# Fitting an antibody to a PepSY domain-containing protein

How does an antibody grip a surface where much of the chemistry is comfortable in water? This site on a PepSY domain-containing protein from Enterococcus mixes polar and charged side chains with scattered hydrophobic ones, across a helix, loops and strands. Covering a polar group costs it its water, so a binder has to balance burial against hydrogen bonding.

Target sequence: MKRILIGLALLIIFGHTTVGHTASFMNSKKISISVEEAVSIFQTEYPNTDITSLELDRSFGKYYYEIEGVDDSIEYKLTIDAKNKKVKNKEQELLDVEDQGSEQKKIDFSTIISTKQASKIAINHIGKGKTTDWKLDKNLSTTYWEVTVKKIGKTSKVSIDAISGKVLAVEEDD

Starting antibody variable domains: VH: QVQLQQPGAELVKPGASVKLSCKASGYTLTSYYMHWVKQRPGHGLEWIGEINPVNGKTNYNEKIQKKATLTADKSSSTAFMQLSSLTSEDSAVYYCARGGPSSGFDVWGAGTTVTVSS VL: DILLTQSPAILSVSPGERVSFSCRASQSVNQFLHWYQQRTNGSPRLLIKYALILESGIPSRFSGSGSGTDFTLSINSVESEDIANYYCQQTLQLPLTFGSGTKLEIK

Nothing here is tested at the bench: all structures and effects on binding are model predictions. Residues are numbered sequentially along each chain, not by an antibody scheme.

At the start, the heavy chain meets target Thr44 and Glu45 on the helix, Tyr46 and Pro47 in the following loop, and Gln92 on a strand. The light chain covers target Ser73, Ile74, Gln92 and Leu94. Each step makes one swap in the parent, the best design so far, and is judged against it.

## Light-chain F32K

Can lysine stand in for phenylalanine in CDR-L1? F32K is predicted to impair binding severely. Light-chain Phe32 rests against target Ile74 and Gln92, whereas the variant cannot be placed reliably. A flexible, charged chain is probably a poor cover for the hydrophobic isoleucine.

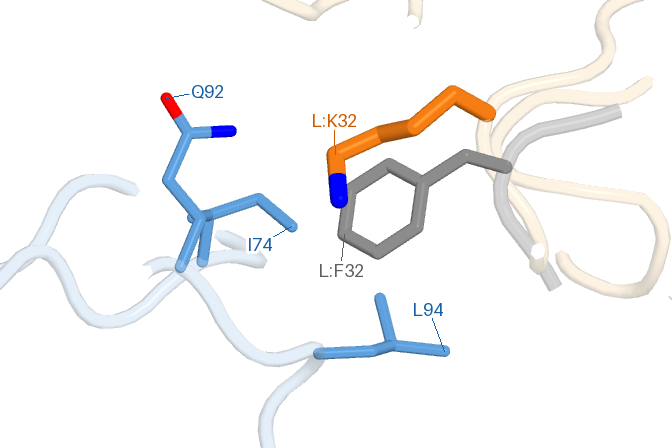
Light-chain F32K near target Ile74, Gln92 and Leu94, with the old side chain gray, the new one orange and target residues blue. The close-ups each come from a single predicted structure, whose polar contacts are dashed; the text counts only contacts that most of the models share.

## Heavy-chain Y33K

What does lysine do in CDR-H1? Y33K is expected to impair binding greatly. Heavy-chain Tyr33 hydrogen-bonds to the backbone of target Glu45 and lies against Pro47. Lysine leaves the complex uncertain, perhaps because it cannot hold a donor and a flat surface in place as tyrosine does.

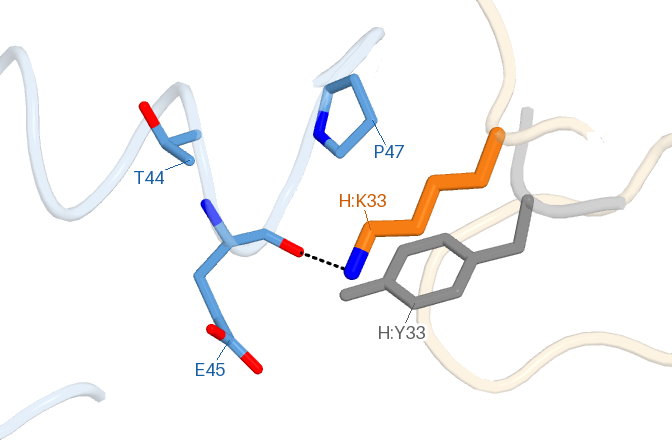
Heavy-chain Y33K with target Thr44, Glu45 and Pro47.

## Light-chain Q31M

Suppose a CDR-L1 glutamine becomes the greasier methionine? Q31M is predicted to impair binding sharply. Light-chain Gln31 touches target Leu94, seemingly a natural partner for methionine, yet no dependable arrangement emerges. The contacts do not explain this loss.

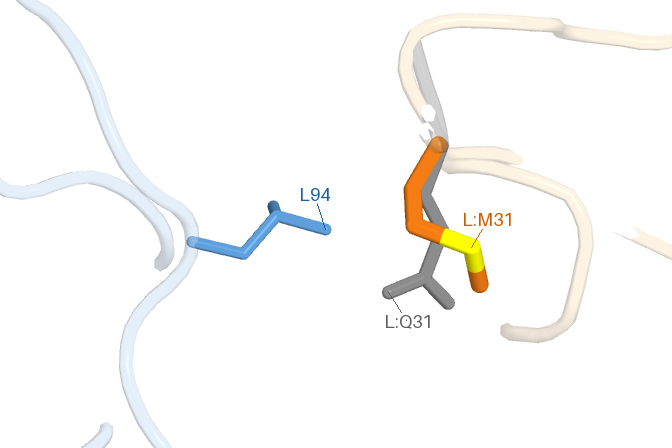
Light-chain Q31M laid onto the parent's pose, beside target Leu94.

## Light-chain I53G

What if a CDR-L2 side chain is removed altogether? I53G leaves predicted binding about the same. Light-chain Ile53 only grazes target Gln100, and glycine makes no lasting contact, so there is apparently little to lose. The parent keeps isoleucine.

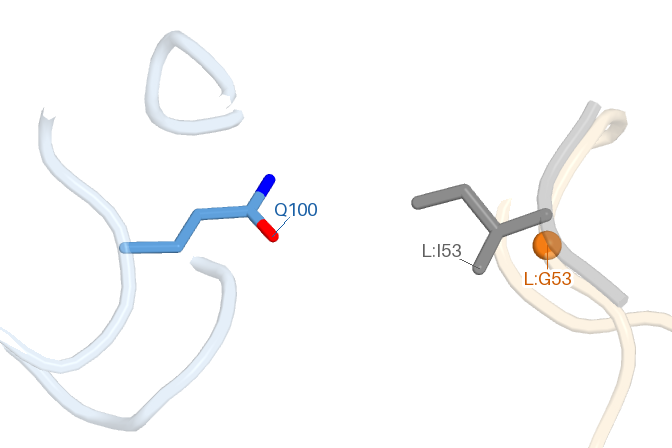
Light-chain I53G near target Gln100.

## Heavy-chain Y33R

How does arginine fare in CDR-H1? Y33R is predicted to impair binding, though less than lysine does. Heavy-chain Arg33 keeps the hydrogen bond to the target's Glu45 backbone and adds a salt bridge to its side chain, but gives up Pro47. The charge pair, in competition with water, seems not to repay the loss of the ring.

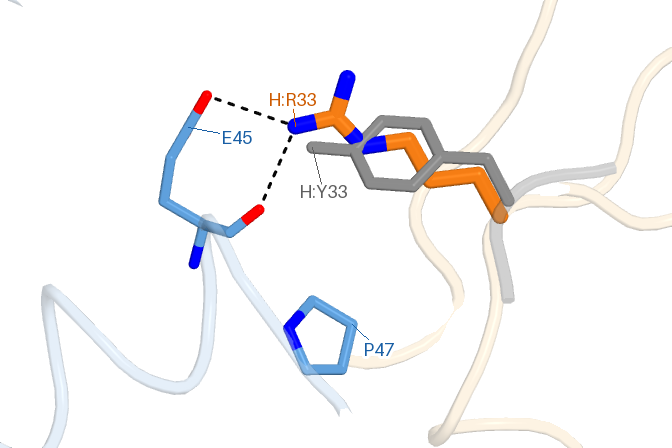
Heavy-chain Y33R with target Glu45 and Pro47.

## Heavy-chain S102G

Does a small serine matter in CDR-H3? The model predicts that S102G impairs binding badly. Heavy-chain Ser102 hydrogen-bonds to target Gln92, and with glycine the binding mode becomes unclear. The missing hydroxyl could be responsible, but so could glycine's loosening of the loop.

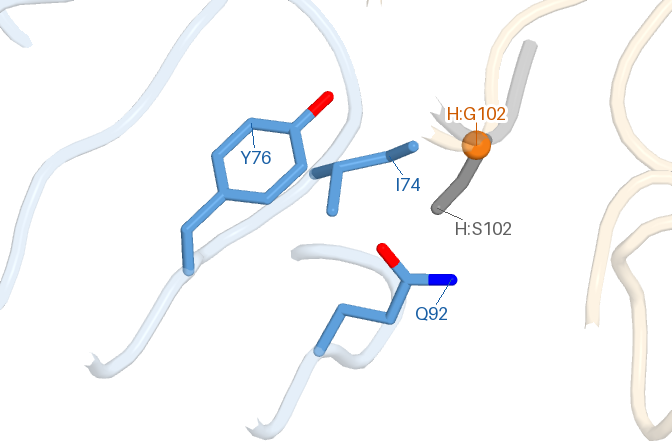
Heavy-chain S102G with target Ile74, Tyr76 and Gln92.

## Heavy-chain G100N

What happens when a CDR-H3 glycine acquires an amide side chain? G100N is predicted to improve binding, and this design becomes the parent. Heavy-chain Gly100 has no stable contact, whereas asparagine reaches target Pro47 and the antibody shifts its seating. The backbone of heavy-chain Pro101 gains a hydrogen bond to target Tyr76, and light-chain Phe32 extends its reach to target Glu93 and Leu94.

Meanwhile, heavy-chain Ser102 loses its hydrogen bond to target Gln92, so that bond is dispensable in this arrangement. The benefit may come from the whole rearrangement, not just from asparagine's own contact.

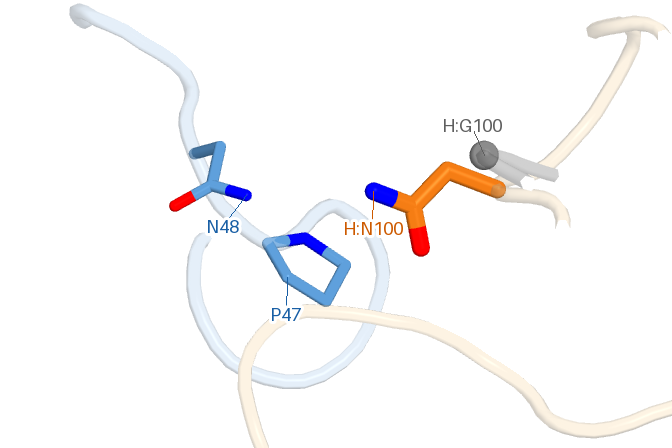
Heavy-chain G100N with target Pro47 and Asn48.

## Light-chain Y50W

Is there room for a larger ring in CDR-L2? Y50W is predicted to impair binding greatly. Light-chain Tyr50 lies across target Ser73, Ile74 and Leu94, but tryptophan finds no steady partner. The antibody moves, light-chain Phe32 leaves target Ile74 and Leu94, and heavy-chain Asn55 leaves target Thr44. The extra bulk probably disrupts a fit that both chains depend on.

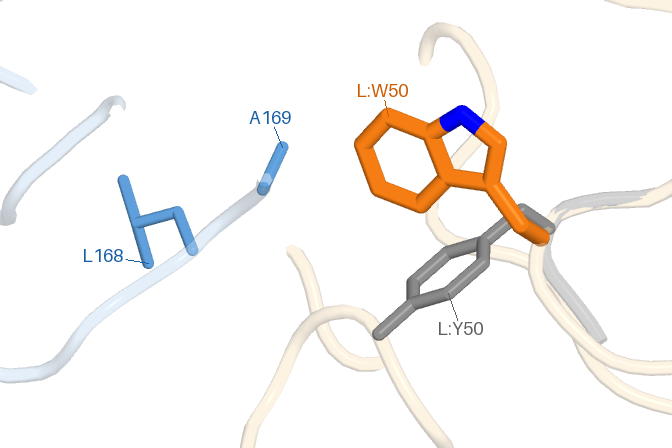
Light-chain Y50W, with the parent laid onto the new pose and target Leu168 and Ala169 drawn.

## Heavy-chain N100D

Can the new CDR-H3 amide become an acid? Despite the similar shape, N100D is expected to impair binding severely. Heavy-chain Asn100 sits against target Pro47, while the aspartate variant has no trustworthy placement. Its negative charge may be costly to bury, especially with target Asp71 nearby.

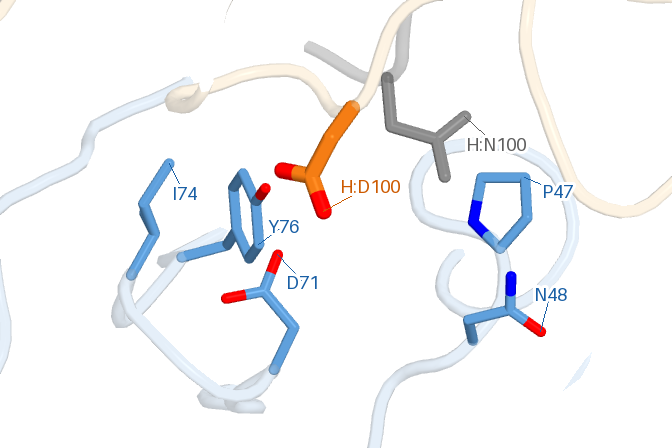
Heavy-chain N100D laid onto the parent's pose, with target Pro47, Asn48, Asp71, Ile74 and Tyr76.

## Light-chain F32Y

How much difference does a hydroxyl make in CDR-L1? F32Y is predicted to impair binding dramatically. Light-chain Phe32 now nestles among target Ile74, Gln92, Glu93 and Leu94, and tyrosine leaves the docking unresolved. Together with the lysine result, this suggests a snug space that resists a polar tip.

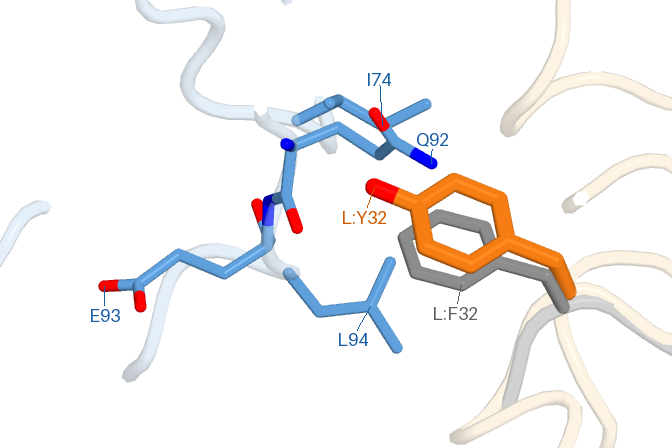
Light-chain F32Y laid onto the parent's pose, with target Ile74, Gln92, Glu93 and Leu94.

## Heavy-chain N55S

What about a shorter polar residue in CDR-H2? Predicted binding is essentially unchanged by N55S, and the parent stays. Heavy-chain Asn55 leans on target Thr44, which serine only brushes. A hydrogen bond from the light-chain Leu92 backbone to target Gln92 also disappears, suggesting that neither interaction is decisive.

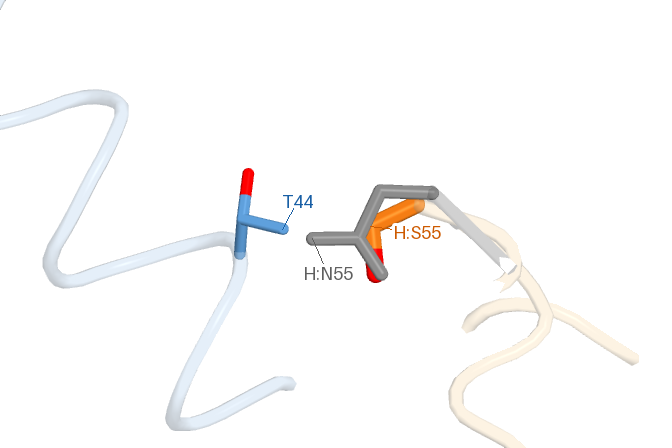
Heavy-chain N55S beside target Thr44.

## Heavy-chain P101W

Can CDR-H3 trade proline for tryptophan? P101W is predicted to impair binding heavily. Heavy-chain Pro101 fits against target Tyr46 while its backbone hydrogen-bonds to Tyr76, and the variant yields no convincing complex. Tryptophan adds bulk and removes proline's backbone constraint, and either change could spoil that geometry.

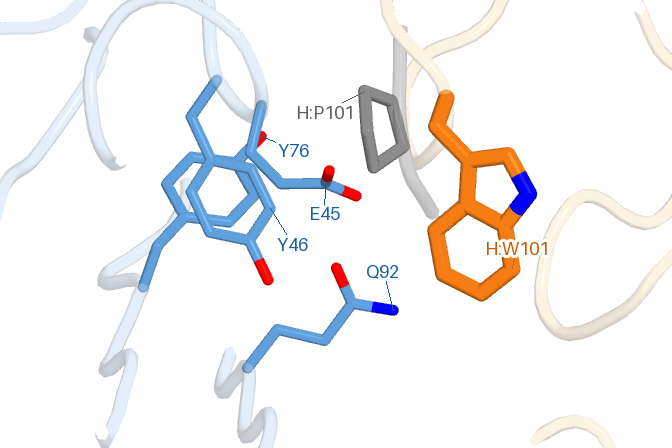
Heavy-chain P101W with target Glu45, Tyr46, Tyr76 and Gln92.

## Heavy-chain N100Y

What does an aromatic ring do in place of the CDR-H3 asparagine? With N100Y, the model expects binding to be greatly impaired. Tyrosine might in principle cover target Pro47 more broadly than heavy-chain Asn100 does, but the antibody's position becomes uncertain. Comparing glycine, asparagine, aspartate and tyrosine suggests that this spot suits something modest in size and neutral.

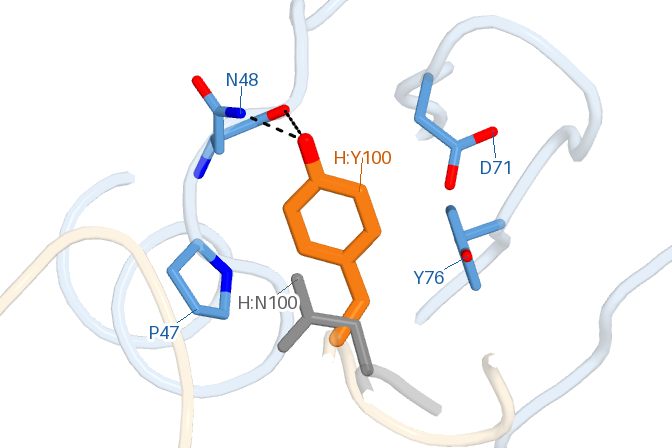
Heavy-chain N100Y with target Pro47, Asn48, Asp71 and Tyr76.

## Heavy-chain Y33G

What if the CDR-H1 tyrosine is stripped to its backbone? Y33G is predicted to impair binding severely, and no reliable complex is found. Glycine has no side chain to reach the target's Glu45 backbone or cover Pro47, so both jobs of heavy-chain Tyr33 presumably go undone.

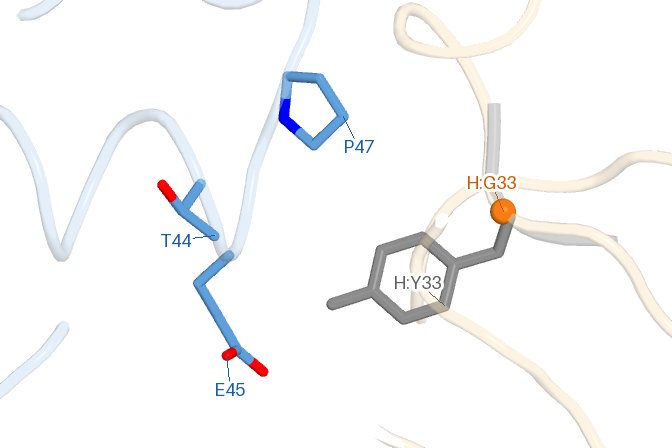
Heavy-chain Y33G with target Thr44, Glu45 and Pro47.

## Heavy-chain V54A

Does trimming a CDR-H2 valine matter? V54A has little effect on predicted binding and is not carried forward. Heavy-chain Val54 rests on target Thr44, whereas alanine scarcely reaches it. Valine's contact seems to contribute little.

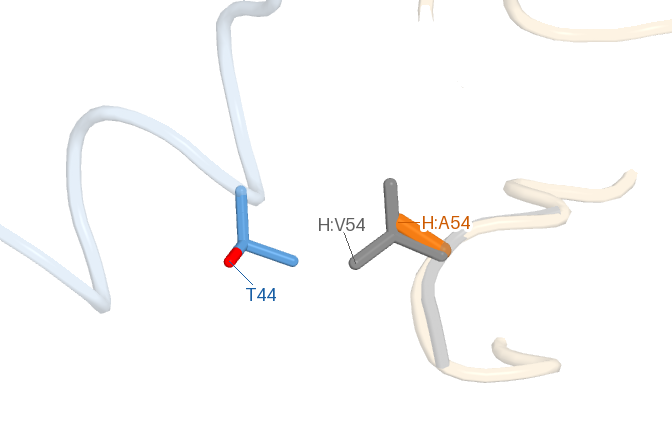
Heavy-chain V54A beside target Thr44.

## Heavy-chain Y33S

Is a hydroxyl enough in CDR-H1 without the ring? Y33S is expected to impair binding greatly, leaving the complex poorly defined. Serine is probably too short to bond to the target's Glu45 backbone or cover Pro47 as heavy-chain Tyr33 does. Of the replacements tried here, only arginine demonstrably keeps that hydrogen bond in the model, and it suffers least.

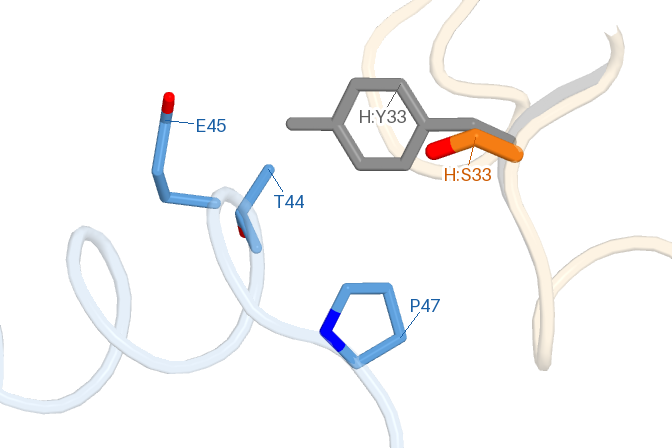
Heavy-chain Y33S laid onto the parent's pose, with target Thr44, Glu45 and Pro47.

## Heavy-chain V54I

What if the CDR-H2 valine grows by one carbon? V54I is predicted to improve binding and is kept. Heavy-chain Ile54 retains valine's contact with target Thr44 and also reaches Pro47. Since alanine and valine perform alike, the gain probably comes from spanning the gap to proline's nonpolar ring.

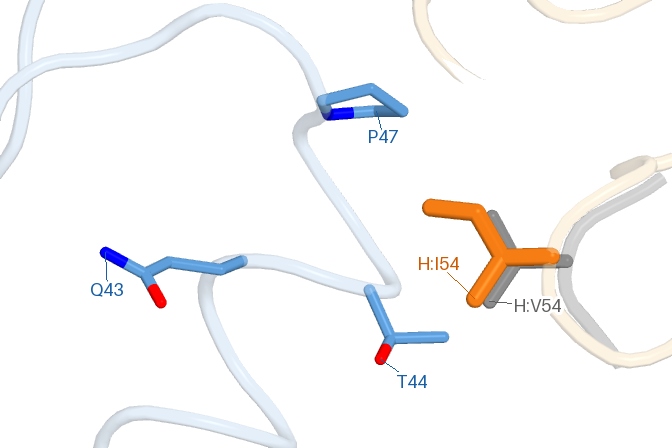
Heavy-chain V54I with target Gln43, Thr44 and Pro47.

## The resulting antibody

Where does this leave the design? The best antibody carries heavy-chain G100N and V54I. It is predicted to bind far better than the starting one, and its interface is modelled with confidence.

Final sequence: VH: QVQLQQPGAELVKPGASVKLSCKASGYTLTSYYMHWVKQRPGHGLEWIGEINPINGKTNYNEKIQKKATLTADKSSSTAFMQLSSLTSEDSAVYYCARGNPSSGFDVWGAGTTVTVSS VL: DILLTQSPAILSVSPGERVSFSCRASQSVNQFLHWYQQRTNGSPRLLIKYALILESGIPSRFSGSGSGTDFTLSINSVESEDIANYYCQQTLQLPLTFGSGTKLEIK

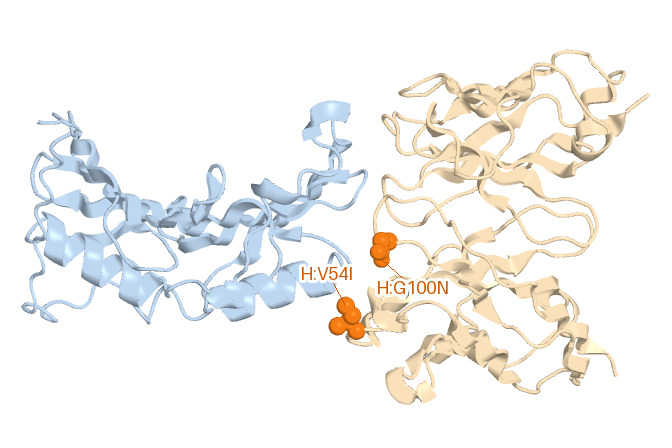
The whole final complex, with the target pale blue, the antibody pale orange and the side chains that differ from the start as orange spheres.

## What this target wants

Around target Thr44 to Pro47, the predictions favor heavy-chain Tyr33, which combines a ring against Pro47 with a hydrogen bond to the Glu45 backbone, and Ile54, which spans Thr44 and Pro47. Heavy-chain Asn52 hydrogen-bonds to the Thr44 backbone, though no swap tests its importance.

In heavy-chain CDR-H3, they favor rigid Pro101 against target Tyr46 and Tyr76, serine over glycine at 102, and compact, neutral Asn100. That asparagine's own contact with Pro47 does not persist in the final model, so it may act mainly by shaping the loop.

Over target Ile74 and Leu94, they favor closely fitted rings, light-chain Phe32 and Tyr50, with Gln31 alongside. Light-chain 53 and heavy-chain 55 tolerate the smaller residues tried. Heavy-chain Lys57 remains near the like-charged target Lys90, at an untested cost.

The predictions argue against extra bulk at heavy-chain 100 and 101 or light-chain 50, a polar tip at light-chain 32, an acid at heavy-chain 100, and trading the ring of heavy-chain Tyr33 for a charge or a short side chain. They favor keeping the fitted rings and making small, uncharged extensions toward target Pro47.